# Mutating a Nanobody Against a Lipocalin-like Protein

A lone arginine stands among acidic and aromatic side chains at the binding site on the target, a lipocalin-like protein from Breznakibacter xylanolyticus. All structures and outcomes here came from computational prediction and may not reflect real binding.

Target sequence: MMKTIKMFGLLLMATLVFASCSKDDDDDAADVAGTKWETTYFYSYTKEGEYEDTDEYKTPTELKNEGEYEIIEFKSNKDFYIDNEKLGTWSQAGSTISVTIVYEGETIKKSFQISGNSITFNRDDSNKDTVYTETVIYTKMN

Starting nanobody: QVQLVESGGGLVQVGGSLRLSCVVSGSVASYKSIGWYRQAPGKRREMVADIIGKSLLRYAGSVKGRFTISRDNAKKTSYLQMNNVKPEDTGVYYCRLDAWVNYWGQGTQVTVSS

Modelled complex:
């Protein structure tokens, strides 16, 4: 049944996400103020009809060649930067980092999970016809 | 700052070919998709071709078999190869990047003449 194939794809992605975000009660999550983090992992899952694919990049060369490498920075003044350009602002509550971006009159909010020297970003941009999800992991540079 | 710059538009005869390019400058976020839209005079902007993720290709029915979308991720560039063009392909072609936010280029004019 085609549902079984979809469940395996979603299960694999959900397992990756849960493994990355299982420490919600860690009150010792590091304060990210003044820190820089670089992409060290990219994963995406795409499905539409019978088309199904995953993309996974784990090395700096792969990440850069595929356009998925970036450096994010949480400035002490609460500005959020990507590759030395301000994109928005950030705040942190425990292991959750919230980023707010205002672009052309729209306000967009994104959420990150921190655990140790890793920050995880999960994105679900699926719609009626297309499943698209991604996971990005950033590693602390300093 | 992310900017999308289209190029390659112009005048092309019916049945001819044209190649559009879209260069993304800046590095803000990863992509869900990069694609091409068009707007003919008096019409709404419509999807022409789209790449979702790295390799899922979508085409409007009116361009299937005639147009090919491709990308070079290292150069942050997408291409639209337009073959066997028809008068109804006339319009302004826009590059779109669906990333942290949706980015649009300013467009490039394609005019198909008989």
């Amino acid at each position: 049944m085609m549902k079984t194939i979809k469940m395996f794809g979603l299960l694999l992605m959900a397992t990756l996400v849960f493994a990355s975000c299982s420490k919600d009660d860690d009150d010792d999550a590091a304060d990210v103020a003044g820190t820089k983090w670089e992409t060290t992992y990219f994963y995406s899952y795409t499905k539409e009809g019978e088309y199904e694919d995953t993309d996974e990049y784990k090395t700096p060369t792969e990440l850069k060649n595929e356009g998925e490498y970036e450096i994010i920075e949480f400035k002490s003044n609460k500005d959020f930067y990507i590759d030395n350009e301000k994109l928005g602002t950030w705040s942190q509550a425990g292991s959750t980092i919230s980023v707010t971006i205002v672009y052309e009159g729209e306000t967009i909010k994104k959420s990150f999970q921190i655990s140790g020297n890793s920050i995880t970003f999960n994105r679900d941009d699926s719609n009626k016809d297309t499943v698209y999800t991604e996971t990005v992991i950033y590693t602390k540079m300093n | 700052q992310v900017q999308l710059v289209e190029s390659g538009g112009g005048l092309v005869q019916v049945g001819g070919s044209l190649r559009l390019s879209c260069v993304v400058s800046g590095s803000v976020a990863s992509y869900k998709s990069i694609g091409w839209y068009r707007q003919a005079p008096g019409k709404r902007r419509e999807m022409v071709a789209d790449i979702i993720g790295k390799s899922l290709l979508r085409y409007a029915g009116s361009v299937k078999g005639r147009f090919t979308i491709s990308r070079d991720n290292a150069k942050k560039t997408s291409y639209l190869q337009m073959n066997n063009v028809k008068p109804e392909d006339t319009g302004v072609y826009y590059c779109r990047l669906d990333a942290w936010v949706n980015y649009w280029g300013q467009g490039t004019q394609v005019t198909v003449s008989s």

Numbering runs sequentially along each chain, not by an antibody scheme. Mutated residues belong to the binder, and the partners they contact belong to the target. The parent sequence is the best design at each stage.

1. K32R+W100Y+V101I altered CDR1 and CDR3. Lys32 had touched Asp125 and Tyr132, Trp100 had filled a largely hydrophobic patch around Phe80, Ile82, Leu87 and Phe112, and Val101 had met Tyr103 and Ile108. Predicted affinity was greatly reduced. No reliable pose emerged, perhaps because tyrosine covered the patch less fully, although any of the mutations could have been responsible.

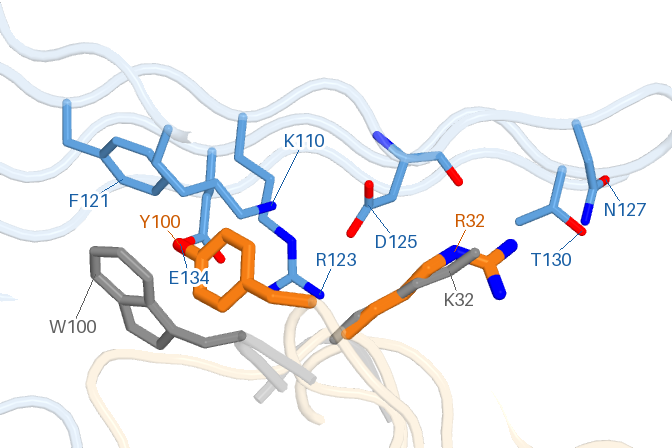
W100Y and K32R overlaid on the parent pose near target Lys110, Phe121 and Asp125, with old side chains gray, new ones orange and target residues blue. Each close-up shows one of several predicted models, with close polar atoms joined by dashes; the text follows the consensus of the predictions, so the two can differ.

2. I52Y+W100D replaced the same tryptophan along with Ile52, a CDR2 residue that grazed Thr46, Thr130 and Tyr132. The variant was predicted to bind far less avidly than the parent. It could not be placed with confidence, and burying a carboxylate among nonpolar side chains was a plausible cause.

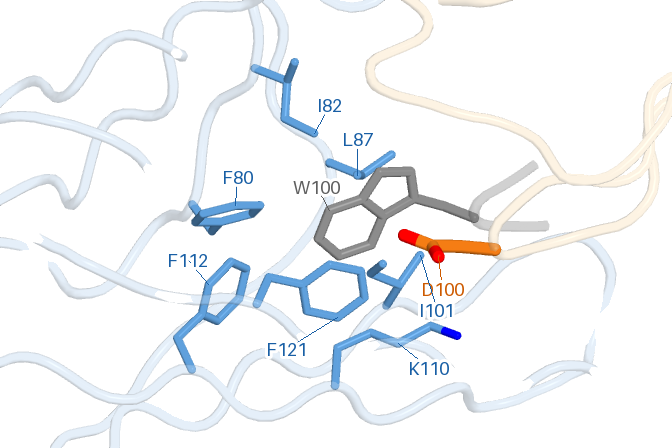
W100D overlaid on the parent pose amid target Phe80, Ile82, Leu87 and Phe112.

3. K32A removed the lysine that hydrogen-bonded to the Asp125 backbone and lay against Tyr132. Computed affinity improved, and this design became the parent. Ala32 lost the bond but still touched Asp125 and Tyr132, while binder Ile52 gained packing on Tyr132. The shorter side chain may have allowed a closer fit.

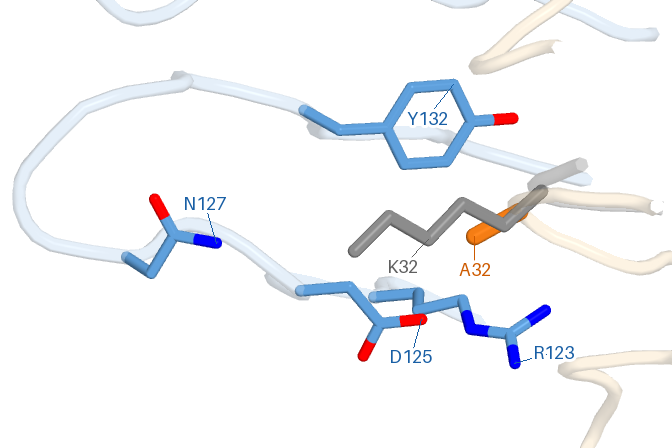
K32A beside target Asp125 and Tyr132.

4. Y31M exchanged a CDR1 tyrosine that only brushed Arg123, Tyr132 and Glu134. The mutation was predicted to be strongly destabilizing for binding. The binder shifted, Met31 met Gly67, and binder Ser30 lost its backbone bond to Arg123. The new contacts apparently did not repay those lost.

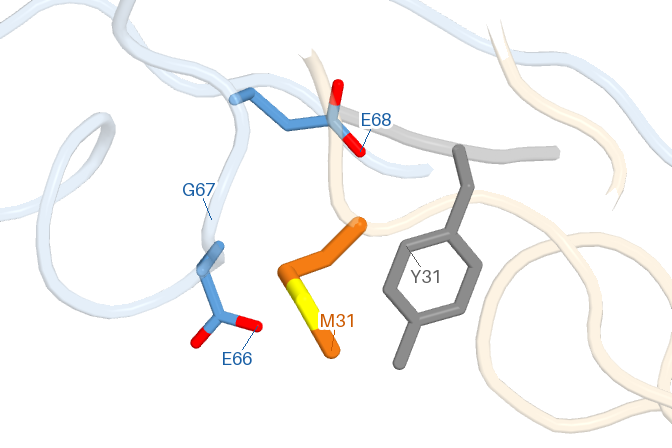
Y31M near target Gly67 and Glu68, with the old binder overlaid on the new pose.

5. S30H+Y31M+S55G combined that methionine with the replacement of two serines: Ser30, bonded to Arg123 and Glu134, and Ser55 in CDR2, bonded to Tyr51 and Asp53. Predicted affinity rose, and all three mutations were carried forward. In a shifted pose, His30 hydrogen-bonded to Glu70, Glu134 and Tyr138, packed against Phe121 and Val136, and bound Glu68 and Arg123 through its backbone. Met31 touched Gly67 and Glu68, while Gly55 gave up the serine's bonds. An imidazole, both polar and aromatic, plausibly suited this mixed surface, but its contribution was not isolated.

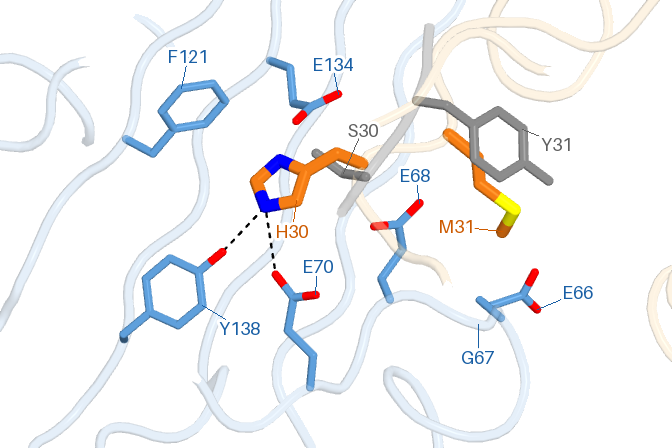
S30H and Y31M near target Glu68, Glu70, Phe121, Glu134 and Tyr138.

6. G53R+D98E changed Gly53 in CDR2, which skimmed Thr46, Asp55 and Tyr132, and Asp98 in CDR3, which formed a salt bridge with Arg123 close to acidic Asp125. Modelled affinity fell sharply. Glu98 kept the bridge, and Arg53 reached Phe42, Tyr132 and Glu68. Binder Ser27 lost Asp83, however, suggesting a cost to CDR1.

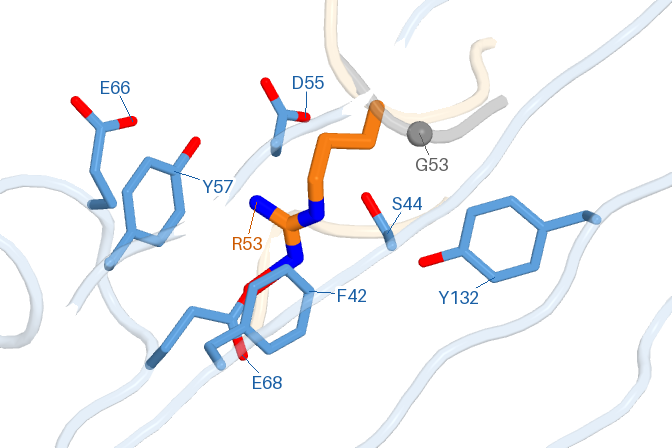
G53R near target Phe42, Glu68 and Tyr132.

7. R58N+W100M+V101L removed the salt bridge from Arg58 to Glu48 and changed both hydrophobic CDR3 residues, including Trp100, by then also bonded to Glu70. The variant was expected to bind much less avidly. No dependable pose was found. Flexible methionine may have been a poor substitute for a broad ring, though the other mutations could also have mattered.

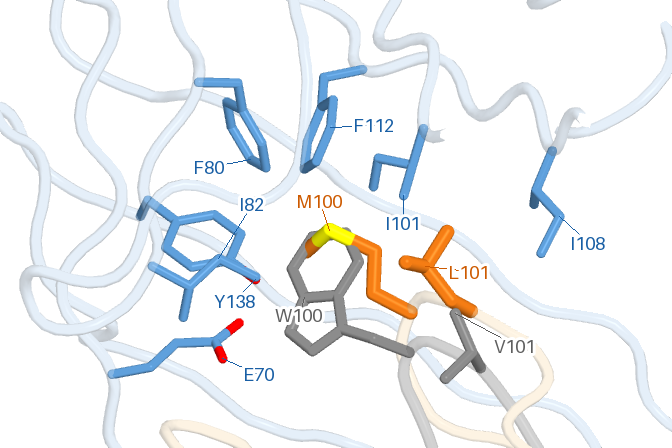
W100M and V101L near target Phe80, Ile82, Ile108 and Phe112.

8. G53R alone replaced the lightly contacting glycine. Predicted affinity was greatly diminished. Arg53 formed salt bridges with Asp55 and Glu68, but binder Ala29 and His30 lost contacts with Glu68. The arginine may have competed with CDR1 for that residue in this sequence.

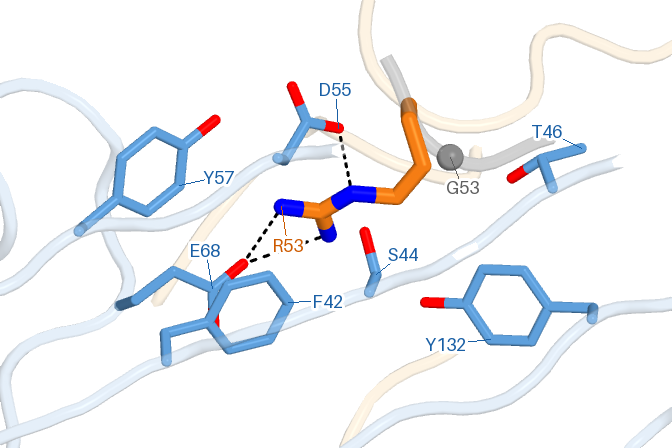
G53R among target Phe42, Asp55, Glu68 and Tyr132.

9. I52T+V101N+Y103F altered Ile52, which rested on Tyr132, and binder Val101 and Tyr103, which both touched the target's own Tyr103. The combination was computed to be severely destabilizing for binding. Its pose was unresolved, possibly because two nonpolar contact residues had become polar.

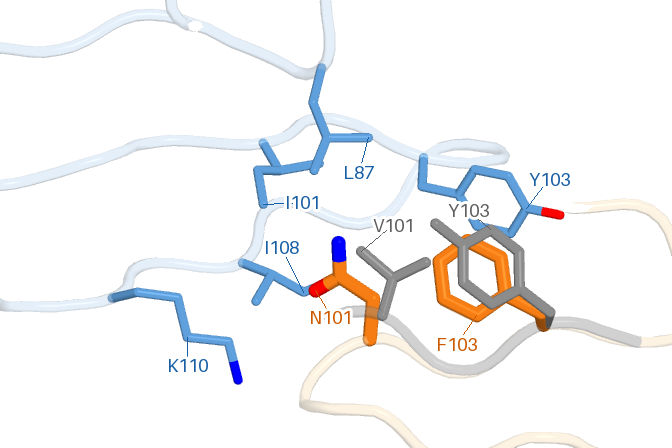
V101N and Y103F overlaid on the parent pose near target Ile101, Tyr103 and Ile108.

10. S27T+H30T changed Ser27, bonded to Asp83, and His30, with its network around Glu70, Glu134 and Tyr138. Predicted affinity was badly compromised. Thr27 bonded to Glu85, while Thr30 touched only Gly67 and Glu68. Threonine was probably too short to span the histidine's partners.

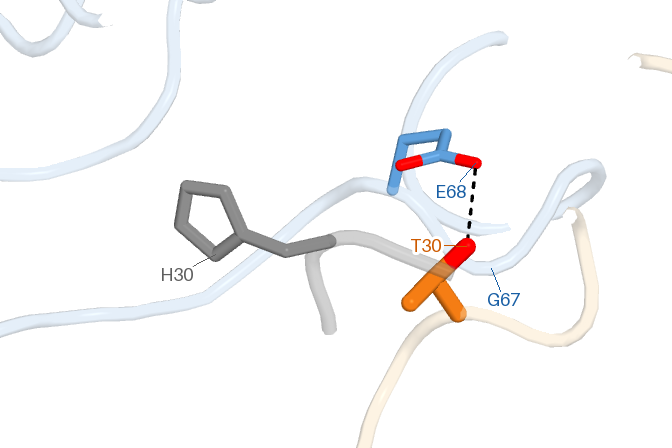
H30T beside target Gly67 and Glu68, with the old binder overlaid on the new pose.

11. H30S+M31E+G55S replaced that histidine, the methionine on Gly67 and the glycine beside Tyr51. Computed affinity dropped steeply. Ser55 regained its bond to Tyr51, but Ser30 held only Arg123 and Glu134, and Glu31 made little contact. A thinner network and an added negative charge near Glu68 and Glu134 may both have hurt.

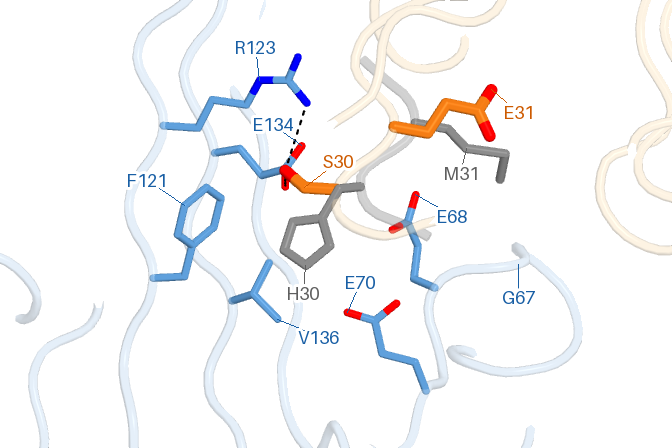
H30S and M31E near target Glu68, Arg123 and Glu134.

12. H30S+A32S+A99S put serine in place of His30, of Ala32 on Tyr132, and of Ala99 in CDR3, whose backbone bonded to Arg123. The variant was predicted to bind far less avidly. The binder moved, Ser30 bonded to Gly67 and Glu68, and the other two serines made little or no contact. Loss of the histidine network was again a possible cause.

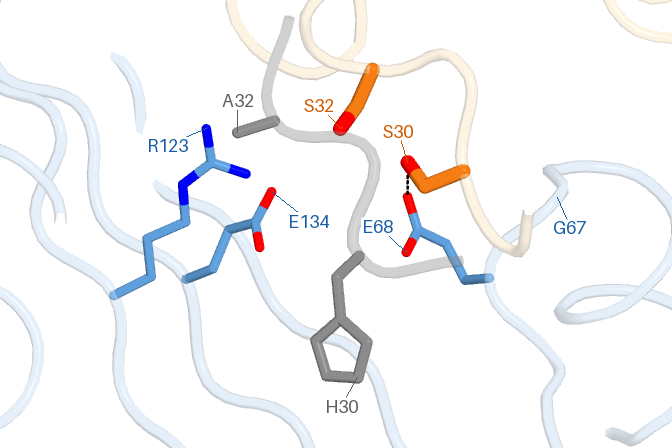
H30S and A32S near target Gly67, Glu68 and Arg123, with the old binder overlaid on the new pose.

13. V28T+G53E changed two marginal contacts, Val28 of CDR1 near Gly67 and Gly53 near Asp55 and Tyr132. Expected affinity was much diminished. Thr28 grazed Asp83 and Glu53 lay against Tyr132, while CDR1 lost bonds to Asp83 and Glu68. The acidic surroundings may have disfavored another carboxylate.

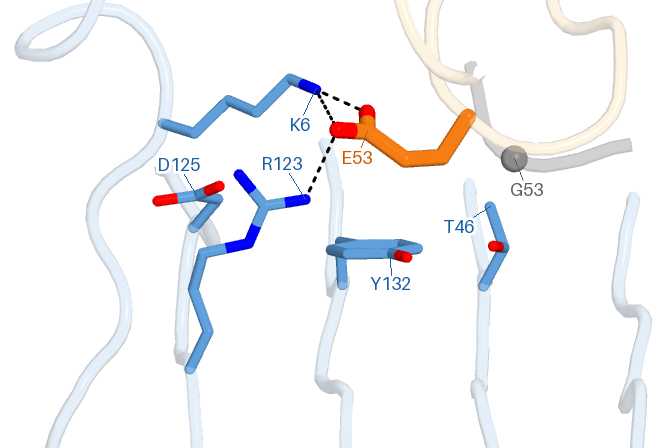
G53E near target Thr46 and Tyr132.

14. A99S alone changed the alanine whose backbone bonded to Arg123. The mutation was predicted to be neutral for binding, and the parent was kept. Ser99 made the same bond, which presumably depended little on the side chain.

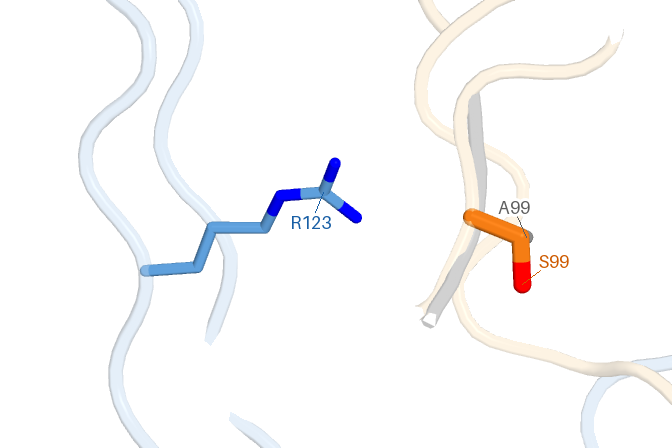
A99S beside target Arg123.

15. G53R+L57K paired the arginine substitution near Tyr132 with a change at Leu57, a CDR2 residue lacking steady target contact. Predicted affinity improved, and this design became the parent. Arg53 packed against Phe42 and Tyr132 and formed a salt bridge with Glu68. Binder Lys54 and Arg58 gained bonds to Thr54 and Thr130, while Trp100 lost Glu70. Lys57 made no stable contact, so the contacts did not explain the reversal from design 8. Its charge may have complemented the acidic target at a distance.

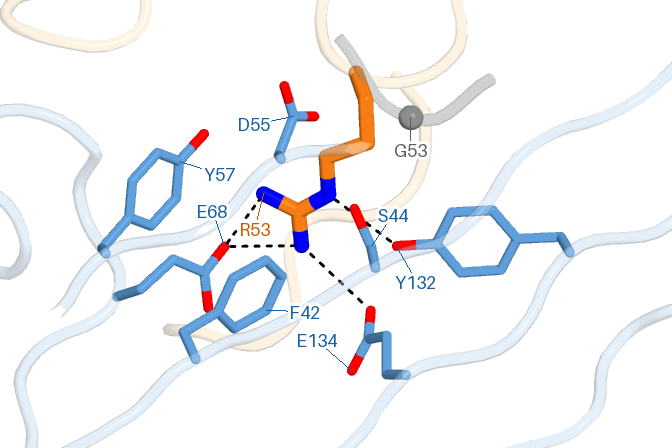
G53R near target Phe42, Glu68 and Tyr132.

16. R53N+V101D replaced the arginine paired with Glu68 and the valine against Ile101, Tyr103 and Ile108. Modelled affinity was greatly reduced. Asn53 bonded to Ser44, Thr46 and Asp55, while Asp101 kept only Ile108 and approached Glu106. Charge repulsion and the lost salt bridge were both plausible causes.

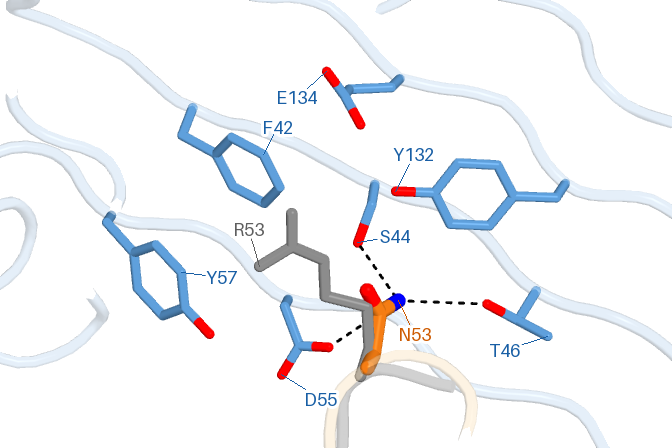
R53N near target Ser44, Thr46 and Asp55.

17. I52G+D98E removed the side chain resting on Tyr132 and lengthened the acid paired with Arg123. The variant was expected to bind much less avidly. Glu98 kept the bridge and stayed near Asp125, but Gly52 lost contact and binder Lys54 released Asp53 and Thr54. The glycine may have loosened CDR2.

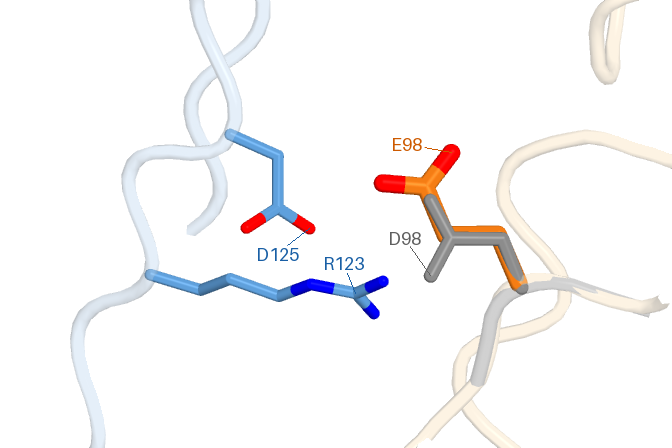
D98E beside target Arg123 and Asp125.

Design 15 was the best overall. It carried S30H+Y31M+K32A+G53R+S55G+L57K, had a confidently modelled interface and was predicted to bind far better than the starting nanobody.

Final sequence: QVQLVESGGGLVQVGGSLRLSCVVSGSVAHMASIGWYRQAPGKRREMVADIIRKGLKRYAGSVKGRFTISRDNAKKTSYLQMNNVKPEDTGVYYCRLDAWVNYWGQGTQVTVSS

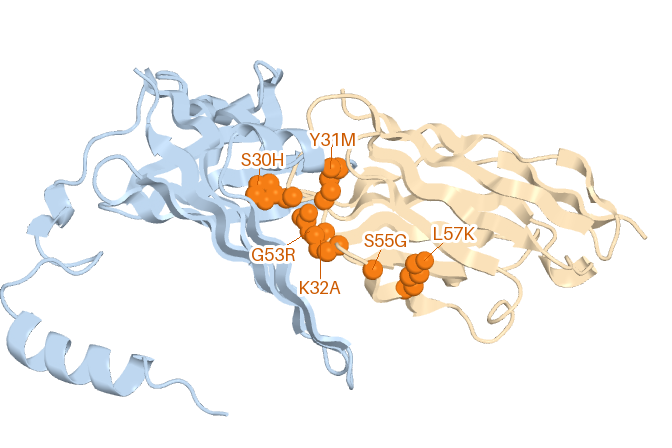
The final complex, with the target pale blue, the binder pale orange and side chains that differ from the start as orange spheres.

The predictions favored a large aromatic residue at binder position 100, covering the target's Phe80 patch, and a small nonpolar one at 101, against Ile101, Tyr103 and Ile108. They favored histidine at 30, spanning Glu70, Glu134 and Tyr138, with alanine at 32 and isoleucine at 52 against Tyr132. Designs that replaced Trp100, Val101, His30 or Ile52 all fared much worse, although each carried other mutations. The target's Arg123 was held by binder Asp98 and the backbones of residues 30 and 99.

The acidic surface appeared to suit a basic CDR2, with binder Arg53, Lys54 and Arg58 pairing with Glu68, Asp53 and Glu48. Context mattered, since Arg53 was favored only alongside Lys57, and Met31 only with His30 and Gly55. The predictions argued against new acidic residues at 31, 53, 100 or 101, and against gaining contacts at the expense of CDR1's hold on the target.